A binder for this site on a YCII-related domain-containing protein from Betaproteobacteria had to meet two kinds of chemistry at once. A helical stretch of the target exposed valine, leucine and alanine side chains, while arginines, a glutamate and several amides lay close by. The problem was to cover the nonpolar surface while accommodating the charges and hydrogen-bonding groups around it.

Target sequence: MSLKHVVILRAGPQWQAGQPLRSQRFHVEHLAHWGKWLNKGLLLEGGHFMDHSGGLMILAEGVTEEDAMDFASKDPAVKNGVLIAYVKPWYQTVTSLVAAPTARPRDPDRF

Starting binder, a 71-residue minibinder: VPTPAEQLLEQLRRAFRRLEQDPDDDEAYDAFLRLAIAIARLGGDPDVERAAAELMRRYRRVMEDWQRRQQ

Structure prediction before any mutation:
Amino acid sequence: MSLKHVVILRAGPQWQAGQPLRSQRFHVEHLAHWGKWLNKGLLLEGGHFMDHSGGLMILAEGVTEEDAMDFASKDPAVKNGVLIAYVKPWYQTVTSLVAAPTARPRDPDRF
Amino acid sequence: VPTPAEQLLEQLRRAFRRLEQDPDDDEAYDAFLRLAIAIARLGGDPDVERAAAELMRRYRRVMEDWQRRQQ
């Protein structure tokens, strides 16, 4: 079990209602911005909800609330009011065990 | 021999040129998005990063103009 921070993204005033991320202004810059933290190991996973309500960024252990909010505030989508960012502490209670990936047996009935 | 960052940037430029000619090209869009993220993830080359940021700004202008024409 570990304490982490997550960034919750919500549609902001400039979000085009009912439209997917792909249709939003600054969506490429938004995703490229968070790509910077992937290389540093500071972002573990990120995604957007399929109901187009926003997204979630799960941050590595040790990333503080202050660093998370500072980085999120510099996201071009946040700066331009397309998204609003909230940081929440997250107590991770369940996760997969870290093991070497094993190739799944081929299932001939798949497809 | 170009660096990995320079190779990604050249691929990003090619995807952008396709999008300039056809903003509705889904293959070019997918490539442009993946390459922009890959360059940001890779890091370590400020000149490549600046050039990629410029291409992202030009892409936004292309898409805004195209969307305006569709109204």
């Amino acid at each position: 079990m570990s304490l982490k921070h997550v960034v919750i993204l919500r549609a902001g005033p400039q979000w085009q209602a009912g439209q997917p991320l792909r249709s939003q202004r600054f969506h490429v810059e938004h995703l490229a911005h968070w790509g910077k933290w992937l290389n540093k190991g500071l972002l573990l996973e990120g995604g957007h909800f399929m109901d187009h309500s926003g997204g979630l960024m799960i941050l590595a252990e040790g990333v503080t609330e202050e660093d998370a909010m500072d980085f999120a505030s510099k996201d071009p989508a946040v700066k331009n009011g397309v998204l609003i960012a909230y940081v929440k502490p997250w107590y991770q209670t369940v996760t997969s065990l870290v093991a070497a990936p094993t190739a799944r047996p081929r299932d001939p009935d798949r497809f | 021999v170009p660096t990995p960052a320079e190779q990604l940037l050249e691929q990003l430029r090619r995807a952008f040129r396709r999008l300039e000619q056809d903003p509705d090209d889904d293959e070019a869009y997918d490539a442009f998005l993946r390459l922009a993220i890959a360059i940001a993830r890779l890091g370590g080359d400020p000149d490549v990063e600046r050039a990629a940021a410029e291409l992202m700004r030009r892409y936004r202008r292309v898409m805004e103009d195209w969307q305006r024409r569709q109204q």

Every structure and binding effect described here was predicted by computer, and none was measured.

The binder approached with its second and third helices. From helix 2, D26 formed a salt bridge with target R22, and Y29 lay against R22 and H27. F32, L33, I37 and A40 covered the target's V28, L31 and A32, while R41 reached its L38 and N39. From helix 3, M56 and Y59 converged on target V28, and R60 and E64 faced the region around target R25 and E29. Each variant was built on the best design so far, the incumbent, and compared with it.

I37→L ranked far lower than the starting design. The isoleucine, in helix 2, had rested against target L31, but with leucine no reliable binding arrangement was found. Since the two are isomers of similar hydrophobicity, the branching of the side chain probably mattered here. Isoleucine was retained.

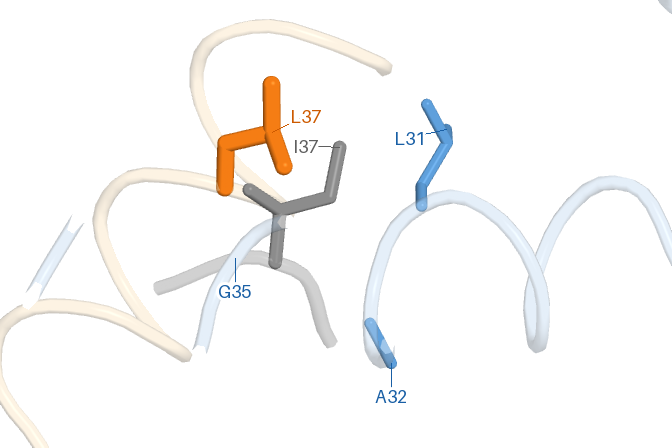
I37→L near target L31, A32 and G35, with the old side chain in gray, the new one in orange and the target's residues in blue. Here and below, any dashes link polar atoms that lie close in one sampled model; the text goes by what most predictions agree on, which may be fewer bonds.

A40→Q was computed to be strongly unfavorable. The alanine methyl in helix 2 had touched target A32, and the glutamine variant could not be placed on the target with confidence. Two facing alanines suggest closely spaced helices, with little room for a longer side chain.

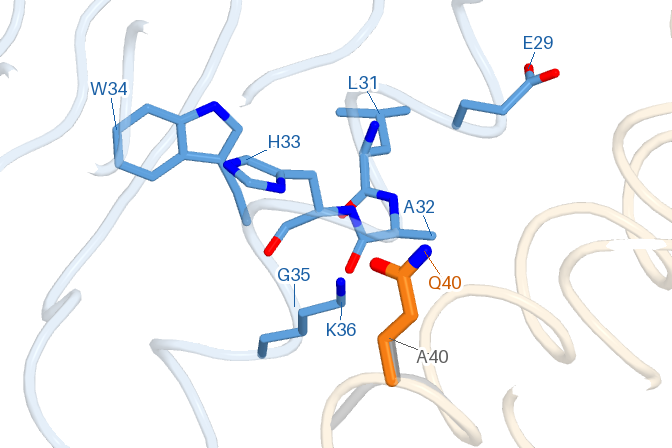
A40→Q laid onto the earlier design's pose, with target residues including E29, A32, G35 and K36.

R60→D outperformed the starting design in silico by a wide margin. In helix 3, arginine had touched target F26 and formed a salt bridge with E29, but it also stood near the positive R25. Aspartate lay against R25 and hydrogen-bonded to the backbone of F26, at the price of sitting near the negative E29. Binder Y59 and Q67 gained hydrogen bonds to the target's R22 backbone and S23, respectively, while binder L33 lost touch with V28. Either residue thus faced one like charge, and the new hydrogen bonds plausibly tipped the balance. This variant became the incumbent.

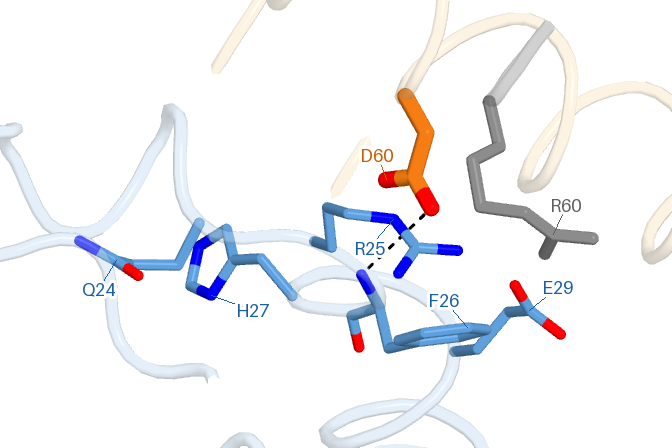
R60→D beside target R25, F26, H27 and E29.

R41→L ranked far below the incumbent. Arginine at this helix 2 position had contacted target L38 and N39, with a backbone hydrogen bond to the latter. Leucine kept only the packing against N39. The missing hydrogen bond was a plausible cause, and the edit was dropped.

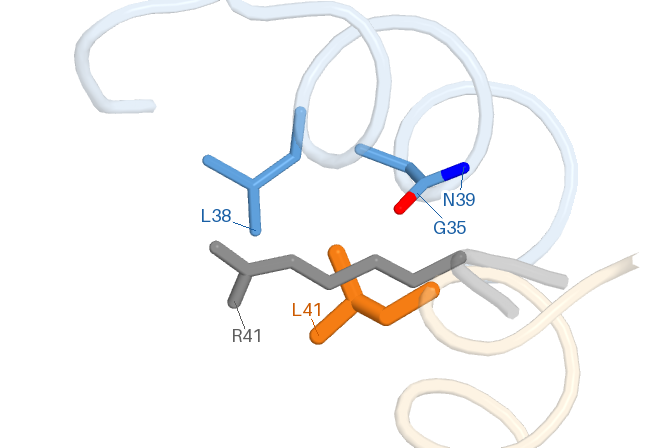
R41→L with target G35, L38 and N39.

The pair Y29→D + I37→V underperformed badly in silico. Tyrosine had lain against target R22 and H27 and hydrogen-bonded to the histidine, while isoleucine had covered target L31. With both shortened, no dependable model of the complex emerged. Aspartate near an arginine might look attractive, but the pair removed an aromatic ring and some aliphatic surface together, and their shares of the damage could not be separated.

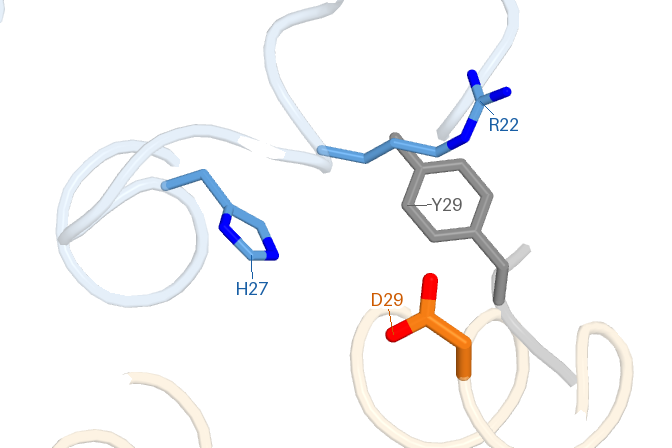
Y29→D with target R22 and H27.

P4→R ranked about level with the incumbent. Neither proline nor arginine at this helix 1 position held a steady contact with the target. A hydrogen bond appeared elsewhere, between binder Q67 and target Q19, but brought no net predicted benefit, and proline stayed.

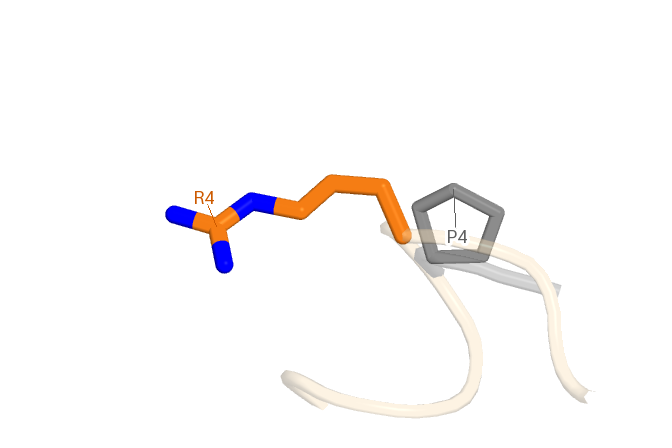
P4→R, with no target residue close enough to be drawn.

R41→A was computed to be favorable and was carried forward. Alanine gave up the arginine's packing against target L38 and N39 yet preserved the backbone hydrogen bond to N39. Taken with the leucine result, this suggested that the bond mattered more than side-chain coverage. A small, helix-favoring residue may have let the main chain approach comfortably where a branched one did not.

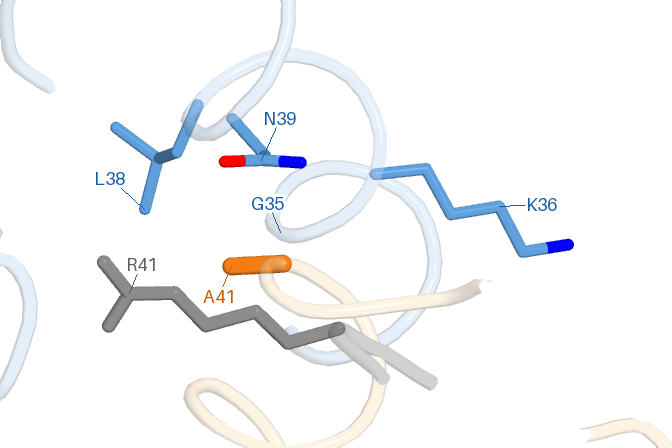
R41→A with target G35, K36, L38 and N39.

A40→W ranked lower than the new incumbent. Alanine had sat against target A32 and G35, whereas tryptophan spread over E29, A32, H33 and K36 and no longer touched G35. The broader contact did not pay, perhaps because the indole prevented the close approach that a methyl group allowed.

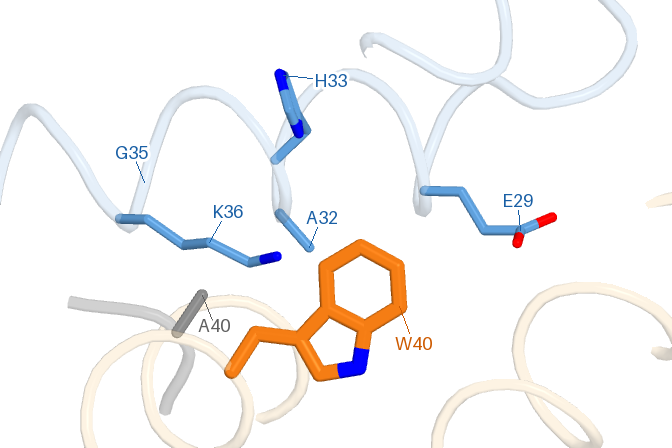
A40→W among target E29, A32, H33, G35 and K36.

Together, A41→R + M56→Y were computed to be roughly neutral, and the incumbent stood. Arginine recovered its packing on target L38 and N39 and kept the backbone hydrogen bond. In helix 3, tyrosine covered the same target residues as methionine: V28, E29 and A32. Because alanine had previously ranked above arginine, tyrosine might have offset a loss, but it was never examined alone.

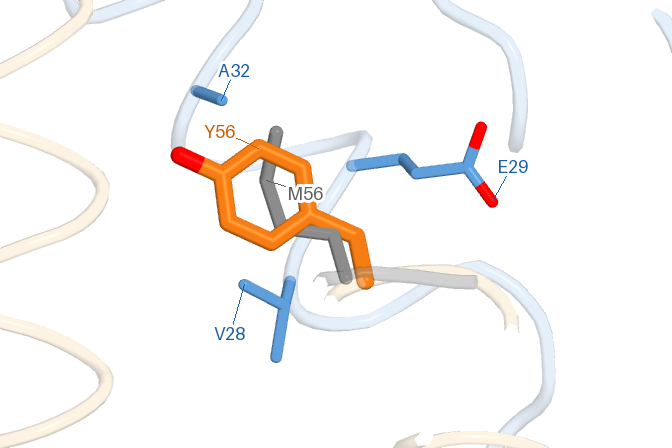
M56→Y over target V28, E29 and A32.

R34→Y underperformed the incumbent in silico by a large margin. Neither residue at this helix 2 position touched the target consistently. Elsewhere, binder Y59 lost its hydrogen bond to the target R22 backbone and Q67 its packing on Q19, while Y59 gained contact with H27 and D60 with F26. These shifts hinted at an indirect effect but did not clearly explain so large a drop.

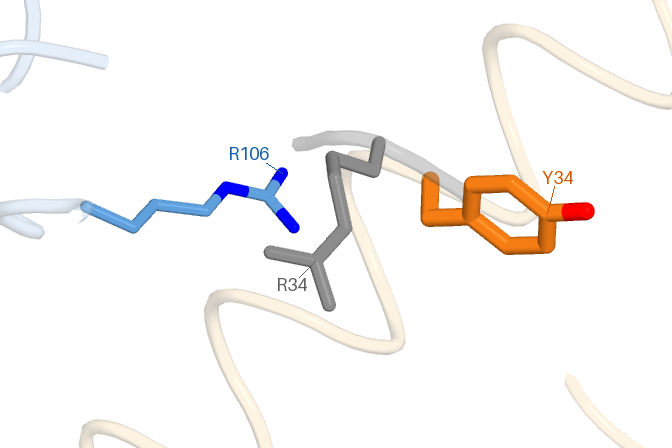
R34→Y with target R106.

Y29→Q was computed to be highly unfavorable. Tyrosine's contacts with target R22 and H27 gave way to a complex with no trustworthy pose. Glutamine can donate and accept hydrogen bonds, so that capacity alone was evidently insufficient. The broad, rigid ring, well suited to lying against arginine and histidine, was probably needed too.

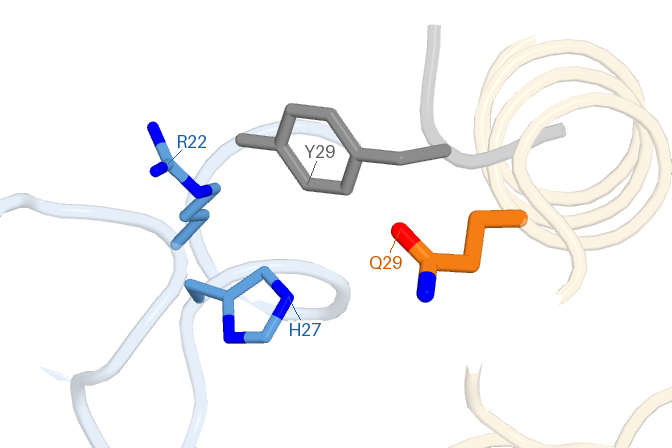
Y29→Q beside target R22 and H27.

The reversion D60→R ranked lower than the incumbent. It restored the packing on target F26 and the salt bridge with E29, and binder E64 again paired with target R25. However, the like-charge approach to R25 returned, the hydrogen bonds from position 60 to the F26 backbone and from Y59 to the R22 backbone vanished, and binder Q67 stopped packing on Q19. In both directions, the predictions preferred the arrangement with backbone hydrogen bonds to the one with these salt bridges.

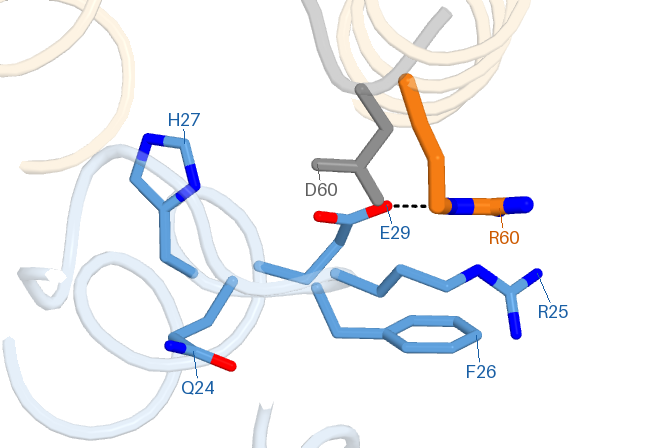
D60→R beside target R25, F26, H27 and E29.

L42→I + Q67→V outperformed the incumbent in silico and replaced it. Position 42, in helix 2, only grazed target N39 with either side chain. In helix 3, glutamine had contacted target Q19 and S23 and hydrogen-bonded to Q19, whereas valine simply rested on Q19. Binder M63 also gained contact with target R22. An exposed hydrogen bond competes with water and may have been cheap to lose, but the gain could not be assigned to either edit.

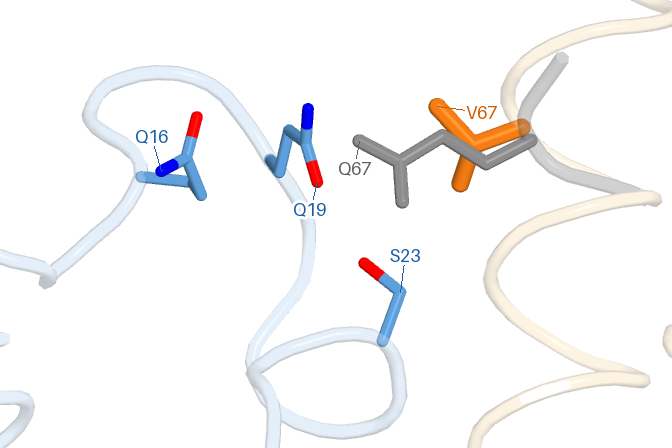
Q67→V near target Q16, Q19 and S23.

L33→T ranked higher and was also adopted. Threonine, like leucine, packed from helix 2 against target L31, and the M63 contact with R22 disappeared. These contacts did not account for the improvement, although they showed that a smaller, partly polar side chain could still reach L31.

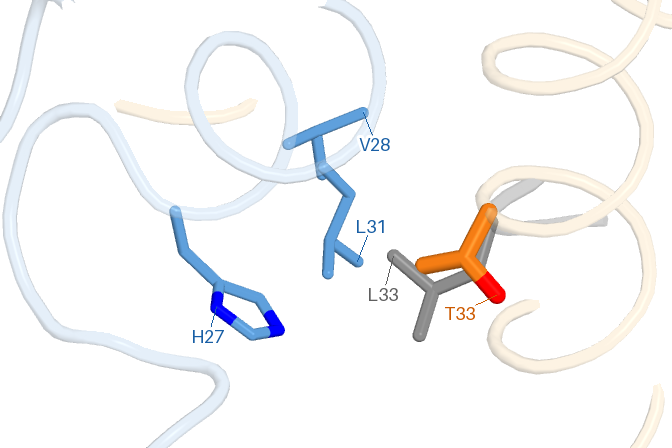
L33→T with target H27, V28 and L31.

M56→W proved strongly unfavorable in the computation. Tryptophan touched target V28, E29 and A32, just as methionine had, so no lost partner explained the result. Tyrosine had been tolerated in a paired edit, which argued against a general objection to rings. The larger indole may simply have exceeded the available space.

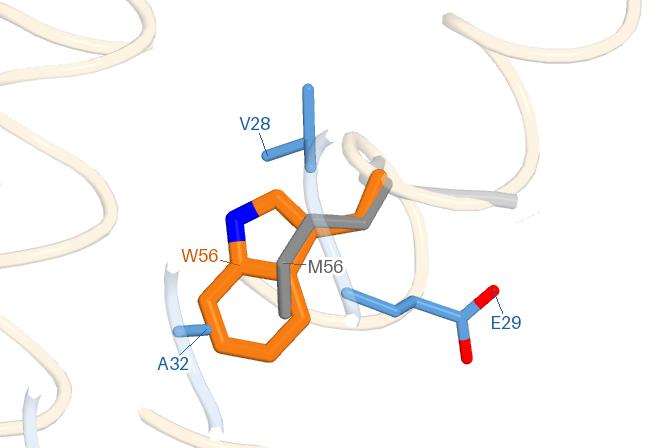
M56→W over target V28, E29 and A32.

A40→L ranked far lower, leaving alanine in place. Leucine kept the contact with target A32 and extended to K36, but binder M56 lost its own contact with A32, as though the helices had been wedged apart. Polar, aromatic and aliphatic replacements had now all fallen below alanine. That pointed to limited room, although the penalty did not rise in step with size.

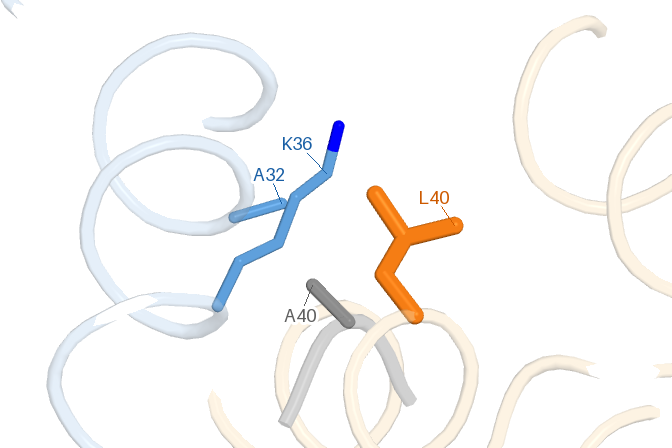
A40→L with target A32 and K36.

Y29→V underperformed in silico and was not kept. Valine still touched target R22 but lost both the packing and the hydrogen bond with H27. Binder T33 also lost contact with target L31, and a new salt bridge from binder D24 to R22 did not compensate. As with glutamine, the result suggested that tyrosine served through ring and hydroxyl together.

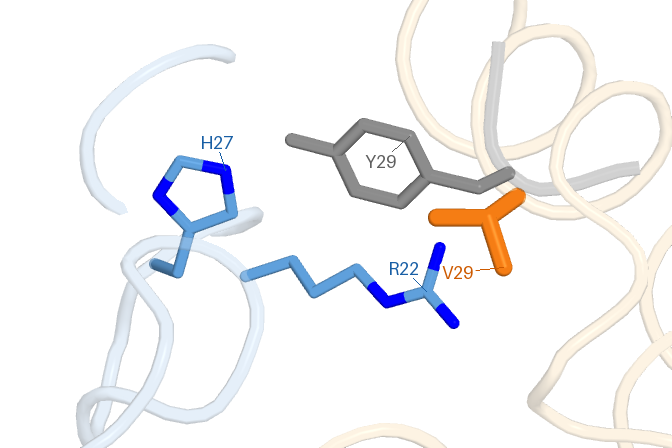
Y29→V beside target R22 and H27.

The best design overall therefore carried L33→T + R41→A + L42→I + R60→D + Q67→V. It ranked far higher than the start, and its interface was predicted with confidence.

Final binder: VPTPAEQLLEQLRRAFRRLEQDPDDDEAYDAFTRLAIAIAAIGGDPDVERAAAELMRRYDRVMEDWVRRQQ

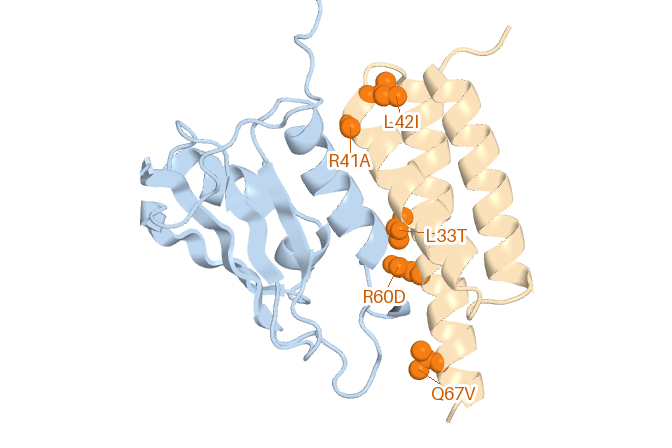
The whole final complex, with the target in pale blue, the binder in pale orange and the side chains that differ from the start as orange spheres.

For this target, the predictions favored a closely fitted nonpolar center bordered by hydrogen bonds. On binder helix 2, they called for tyrosine at 29 against target R22 and H27, isoleucine at 37 against L31, and alanine at 40 opposite A32. Threonine was preferred to leucine at 33, and alanine did best at 41, where the backbone hydrogen bond to target N39 was preserved. On helix 3, methionine at 56 covered target V28, E29 and A32, while aspartate at 60 bonded to the F26 backbone and was accompanied by a bond from Y59 to the R22 backbone. Binder D26, paired with target R22, and F32, resting on V28, persisted but were never varied, nor was Y59. I42 and V67 were supported only as a pair.

The predictions disfavored replacing Y29, enlarging A40, or placing leucine at 37 or 41, tryptophan at 56, arginine at 60 or tyrosine at 34. Added bulk and extra salt bridges were poor guides to predicted binding, which appeared to depend more on side chains that fitted the available space and let the target's backbone find hydrogen-bonding partners.